Side-chain edits in a nanobody against a peptidase M60 domain-containing protein

The target, a peptidase M60 domain-containing protein: MNGLILHEVGHAYQAEFGVLHRNITVPADYYLWKLFIEGVAMVFEQETVGKTDYYHQDKNGWKTWCEENLHFIATSFEADRHIMTKESQRYFGDLVHFDGYPDTGYYLGTRFVRFLMNTSGFDEIIHFDVETVNTYFQKYLSE

The starting nanobody, numbered sequentially like the target: EVQLVESGGGLVQAGGSLRLSCVASGITFGNGLMAWYRQPPGNERDWVATIFLDETFYADSVKGRFTVSRDNAKNTLYLQMNSLEPEDTATYYCWDFNRRIWGQGTLVTVSS

Folding the sequences together gives this model.
């Protein structure tokens, strides 16, 4: 409960002090943007709770599985974002599943935004455009 | 220099009320994100309540009993605490998220 509430506060923070809404019509960029903004909200949750490994989604071994399979999730997401639709996407929401696990895009987004924080402050990151996000996501994938 | 100073803590019996204040100097709150945290004795700091854009958010443990508000003309954040329980015993901290600064804390002790 607390984590879910804080997640939505994180989106509101990005909307007020950064950029949350962009009119993105290219589906691959739309899903990358969604990964990014959900990752920002997750990092906001973690910073507010004070635990960098906190995920309110964690049940039934979810966190451990996502951690062990992060590379598989990340490379699948990069490929899928170019062809997936609202109906076929498997990364965001508890009614869709990647390999039997919901919300894997929230885990991946979190890890990606933590990667961004290695070189940029949180208040800088929330100003990024999708081109900058993609540049860093390609670097993240090559790690 | 930027400072947050909490006040209003003290000893209160269970079922009682207290109002905490956090006064800022060197900054103005504006529409920024301000929060209350608490640290029970021997435990980690826990989130209590947040105010942002005049919307308020509460941890499950305090919802319905605590109210966060702010008065920007006085540069002051408030926490109204009602129906206090011994589990509310903690040092309460004011937090400015935008500037990542903490207050010094004010102790609340709730006796049974």
């Amino acid at each position: 409960m607390n984590g879910l509430i804080l997640h939505e506060v994180g989106h509101a923070y990005q909307a007020e002090f950064g950029v949350l809404h962009r009119n993105i019509t290219v589906p691959a960029d739309y899903y990358l943007w969604k990964l990014f903004i959900e990752g920002v909200a997750m990092v906001f949750e973690q910073e507010t709770v004070g635990k960098t490994d906190y995920y309110h989604q964690d049940k039934n071994g979810w966190k451990t599985w996502c951690e062990e399979n992060l590379h598989f999730i990340a490379t699948s997401f990069e490929a899928d974002r170019h062809i997936m639709t609202k109906e076929s996407q498997r990364y965001f929401g508890d009614l869709v599943h990647f390999d039997g696990y919901p919300d894997t895009g929230y885990y991946l987004g979190t890890r990606f935004v933590r990667f961004l924080m290695n070189t940029s402050g949180f208040d800088e990151i929330i100003h990024f455009d999708v081109e900058t996000v993609n540049t860093y996501f390609q670097k993240y994938l090559s790690e | 220099e930027v400072q947050l100073v909490e006040s209003g803590g003290g000893l209160v019996q269970a079922g009682g009320s207290l109002r905490l204040s956090c006064v800022a100097s060197g900054i103005t709150f504006g529409n920024g994100l301000m929060a209350w945290y608490r640290q029970p004795p021997g435990n980690e700091r826990d989130w209590v309540a947040t105010i942002f854009l005049d919307e308020t958010f509460y941890a499950d443990s305090v919802k319905g009993r605590f109210t966060v508000s702010r008065d920007n003309a006085k540069n002051t954040l408030y926490l109204q605490m009602n129906s206090l329980e011994p589990e509310d015993t903690a040092t309460y901290y004011c937090w400015d998220f935008n500037r990542r600064i903490w207050g010094q804390g004010t102790l609340v002790t709730v006796s049974s």

All structures and binding effects here were predicted by computation, not measured in a lab.

The first mutant put glutamate in place of the binder's Leu53 and methionine in place of Phe97. Leu53, in CDR2, had rested against the target's Glu16, and Phe97, in CDR3, against the target's Tyr13, Phe44 and Phe122. With these edits, predicted binding came out weaker than for the running best, still the starting design. No reliable pose emerged. Glutamate may have repelled Glu16, or methionine may have fitted the aromatic cluster poorly.

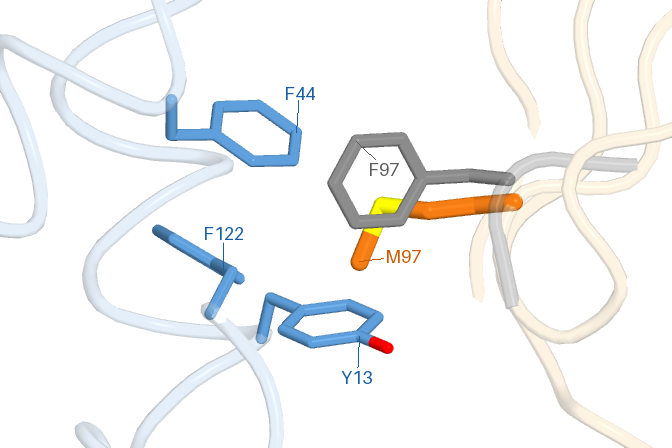
Methionine in place of Phe97, overlaid on the earlier pose by the target's Tyr13, Phe44 and Phe122, with the old side chain gray, the new one orange and target residues blue. The close-ups each come from a single predicted structure, whose polar contacts are dashed; some don't hold up in repeat predictions, and the text doesn't count them.

Next came threonine in place of Phe52, a CDR2 residue that had covered the target's Ala12, Tyr13, Glu16 and Phe17. This edit weakened predicted affinity, and the binder could not be placed with confidence. A small polar side chain probably left much of that helix surface uncovered.

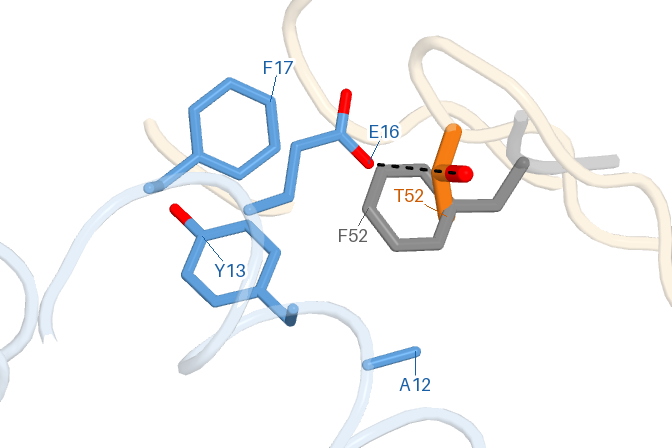
Threonine in place of Phe52, with the target's Ala12, Tyr13, Glu16 and Phe17.

The third mutant had phenylalanine in place of Leu53, beside the target's Glu16, and tyrosine in place of Asn98, a CDR3 residue that had touched and hydrogen-bonded to the target's Tyr13. My read of the prediction was a loss in affinity. The pose was uncertain. Either ring could have crowded the interface, and tyrosine may have forfeited the hydrogen bond.

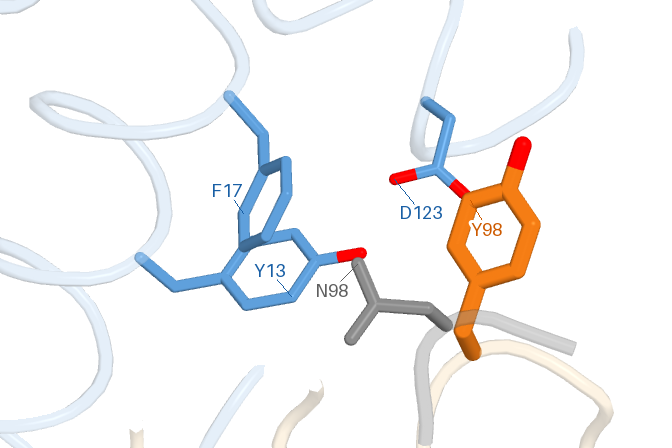
Tyrosine in place of Asn98, with the target's Tyr13, Phe17 and Asp123.

Valine in place of Phe52 was then paired with histidine in place of Phe97. Both original rings had leaned on the target's Tyr13 and its neighbors. The modelled association seemed to deteriorate, and no convincing complex formed. Both edits reduced nonpolar surface, a plausible cause, though their shares could not be separated.

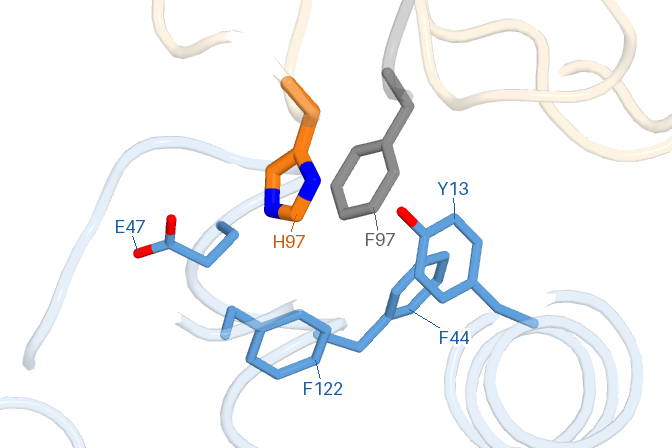
Histidine in place of Phe97, with the target's Tyr13, Phe44, Glu47 and Phe122.

The fifth mutant carried lysine in place of Leu53, the residue against the target's Glu16, and asparagine in place of Tyr58, a CDR2 residue that had grazed the target's Asn2 and Ile5. The pair was predicted to enhance affinity, and this became the running best. Lys53 still lay along Glu16 and added a salt bridge to it, while Asn58 only brushed Ile5. The charge pairing was the likeliest explanation, but Asn58 may have contributed.

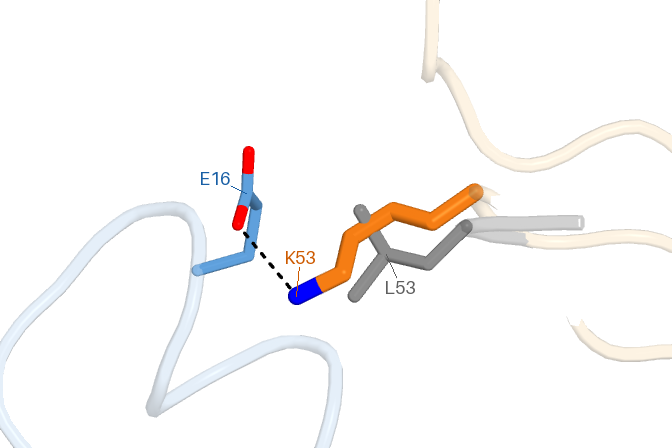
Lysine in place of Leu53, with the target's Glu16.

On that background came arginine in place of Lys53, Glu16's new partner, and isoleucine in place of Phe97, which had sat in the target's aromatic cluster. The computed outcome for target engagement was a large loss, with no dependable pose. Since arginine kept the positive charge, I suspected branched isoleucine of being a poor substitute for a flat ring.

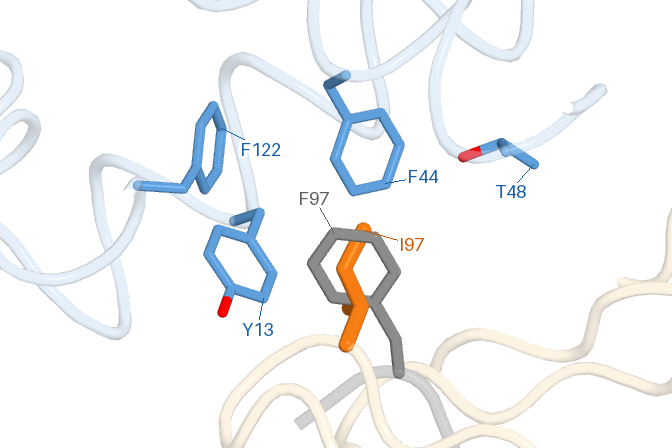
Isoleucine in place of Phe97, with the target's Tyr13, Phe44, Thr48 and Phe122.

Another mutant combined arginine in place of the salt-bridging Lys53 with tyrosine in place of Asn58, which had skimmed the target's Ile5. Predicted binding came out weaker than for the running best. Arg53 kept both the packing and the salt bridge with Glu16, and Tyr58 skimmed Ile5 too, so the contacts did not explain the drop. That arginine could hold a pose here did strengthen the case against Ile97.

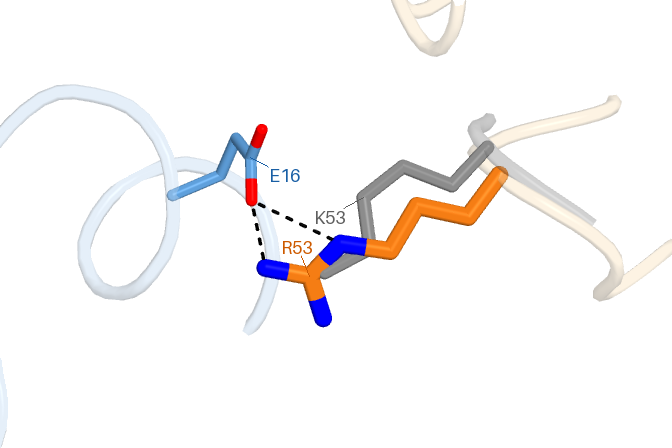
Arginine in place of Lys53, with the target's Glu16.

The eighth mutant put tryptophan in place of Leu33, a CDR1 residue that had nestled against the target's Tyr13 and Phe44, and alanine in place of Phe52, the ring spanning the helix from Ala12 to Phe17. This sharply weakened predicted affinity and left the pose unresolved. Tryptophan may have overfilled one spot, alanine may have emptied the other, or both.

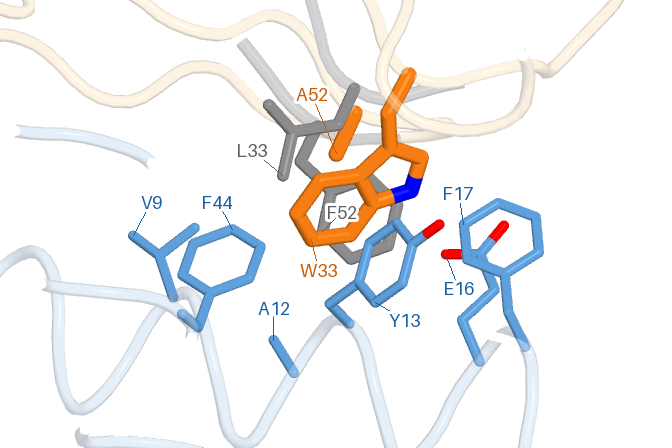
Tryptophan in place of Leu33 and alanine in place of Phe52, with the target's Val9, Ala12, Tyr13, Glu16, Phe17 and Phe44.

Then came methionine in place of Gly32, a CDR1 residue just within reach of the target's Phe17, and tyrosine in place of Lys53, the partner of Glu16. I read the prediction as a large loss in affinity. There was no trustworthy pose to inspect. Tyrosine could not form the salt bridge, and a side chain at the former glycine might have clashed or strained the loop.

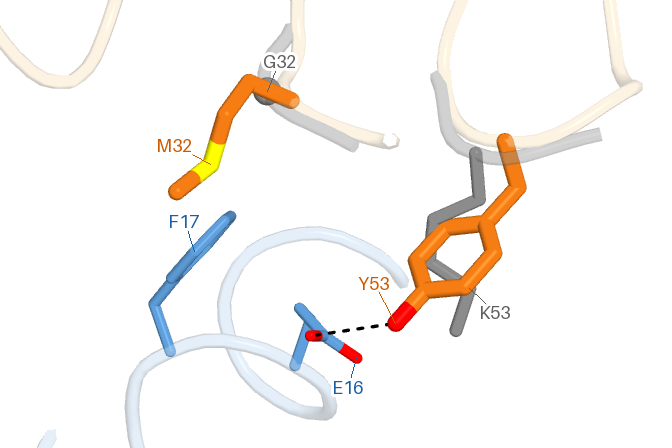
Tyrosine in place of Lys53 and methionine in place of Gly32, with the target's Glu16 and Phe17.

The tenth mutant had methionine in place of Glu55, a CDR2 residue with no consistent target contact. The modelled association seemed to hold at about the same level, and the running best stayed. Methionine found no lasting contact either, which probably explained why the edit mattered so little.

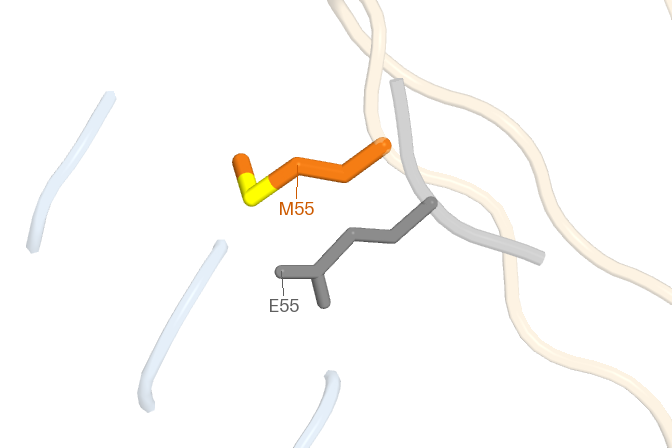
Methionine in place of Glu55, with no target residue near enough to draw.

Lysine in place of Gly30, in CDR1, came with glutamate in place of Thr56, in CDR2. Neither old residue had touched the target steadily. The pair was affinity-enhancing in the prediction, and both edits joined the running best. Neither new residue made steady contact, and the binder's framework Trp47 lost its contact with the target's Ile5, so the contacts left the gain unexplained. Loop shape or longer-range electrostatics might have been involved.

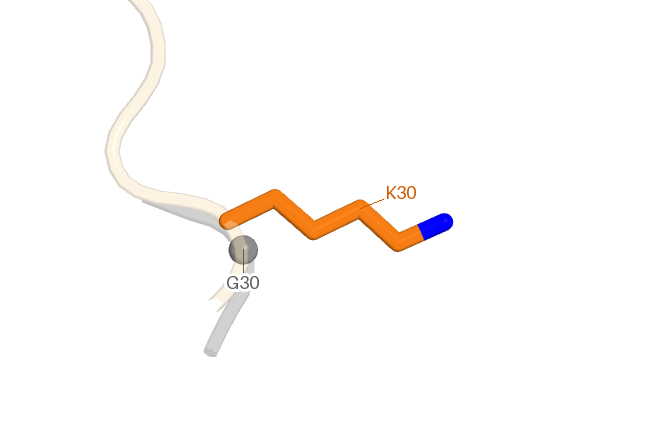
Lysine in place of Gly30, with no target residue near enough to draw.

The next edit was lysine in place of Leu33, which had packed against the target's Tyr13 and Phe44. The computed result was a large loss of engagement, and the binder's placement became unreliable. Burying a charge against two aromatic rings, with its water stripped away, was probably too costly.

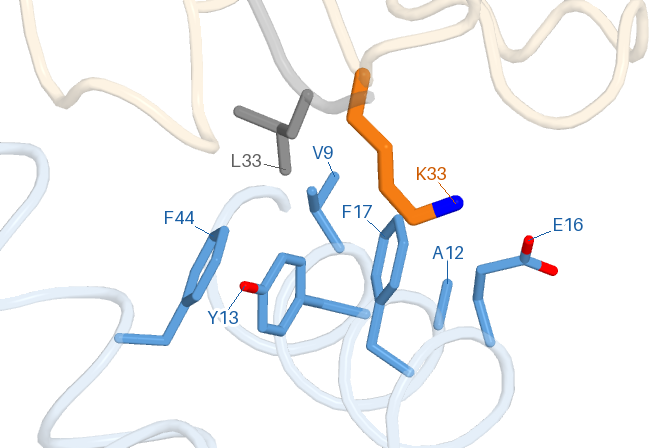
Lysine in place of Leu33, with the target's Val9, Ala12, Tyr13, Glu16, Phe17 and Phe44.

Valine in place of Lys53 was tried alone, at the position that had paired with the target's Glu16. Predicted binding came out weaker than for the running best. Valine only grazed Glu16 and made no salt bridge. This single edit suggested that lysine's reach and charge were useful here.

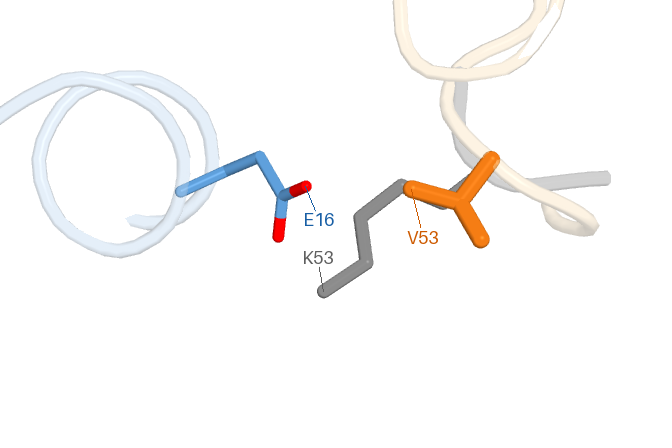
Valine in place of Lys53, with the target's Glu16.

Another mutant had valine in place of Phe57, a CDR2 residue that had lain on the target's Ile5 and Val9. This greatly improved predicted affinity and became the running best. Val57 packed against the target's Asn2, Ile5 and Leu6, and the binder's Phe52 picked up Val9. Meanwhile, the framework gave up Tyr37's packing on the target's Thr48, along with Trp47's contact and Asp60's backbone hydrogen bond to the target's Asn2. The smaller side chain probably let CDR2 settle more snugly onto the helix.

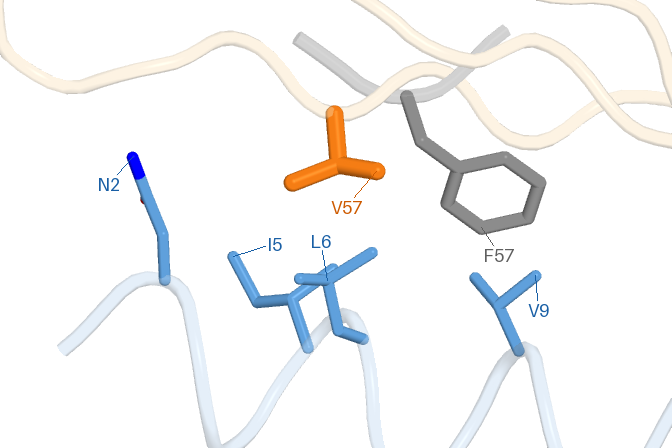
Valine in place of Phe57, with the target's Asn2, Ile5, Leu6 and Val9.

Valine in place of Phe52 was then tried alone, where the ring had reached the target's Val9, Ala12, Tyr13, Glu16 and Phe17. My read of this prediction was a large loss in affinity. No credible pose remained. As with threonine, the side chain was probably too small to span the patch, and being nonpolar did not make up for that.

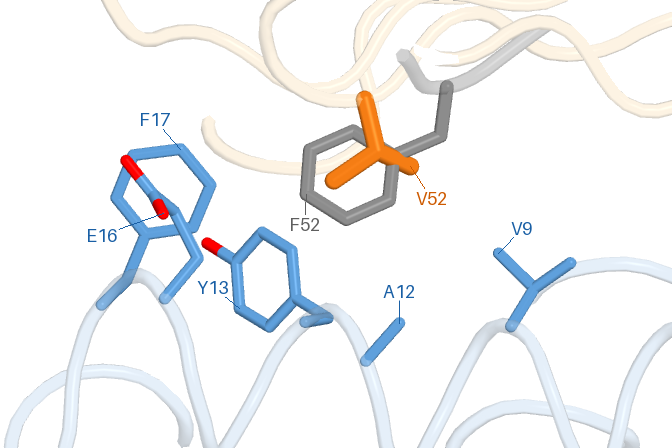
Valine in place of Phe52, with the target's Val9, Ala12, Tyr13, Glu16 and Phe17.

The best design overall carried Lys30, Lys53, Glu56, Val57 and Asn58, and had a confidently modelled interface and far better predicted binding than the start: EVQLVESGGGLVQAGGSLRLSCVASGITFKNGLMAWYRQPPGNERDWVATIFKDEEVNADSVKGRFTVSRDNAKNTLYLQMNSLEPEDTATYYCWDFNRRIWGQGTLVTVSS

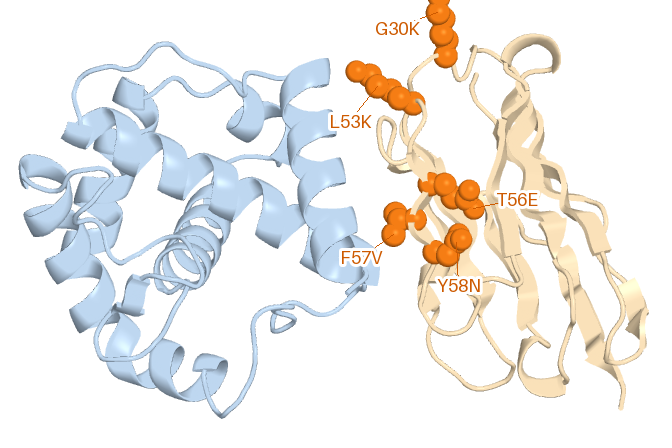
The whole final complex, with the target pale blue, the binder pale orange and side chains that differ from the start as orange spheres.

The predictions favored a nonpolar core around the target's Tyr13, with binder Phe52 across the helix, Leu33 against Tyr13 and Phe44, and Phe97 against those two and Phe122. Asn98 added a hydrogen bond to Tyr13. The evidence for keeping Phe97 and Asn98 came only from paired edits. Nearby, the predictions favored lysine at binder position 53 to pair with the target's Glu16, and compact valine at 57 against the target's Asn2, Ile5 and Leu6.

The final model also had binder Trp47 on the target's Leu6 and Thr48, Tyr37 hydrogen-bonded to the Thr48 backbone, and a backbone hydrogen bond between Asn58 and the target's Asn2. Binder Arg100 formed a salt bridge with the target's Asp123, having started at Glu47. What the predictions most clearly disfavored was shrinking Phe52, putting lysine at 33, or trading Lys53 for a short uncharged side chain.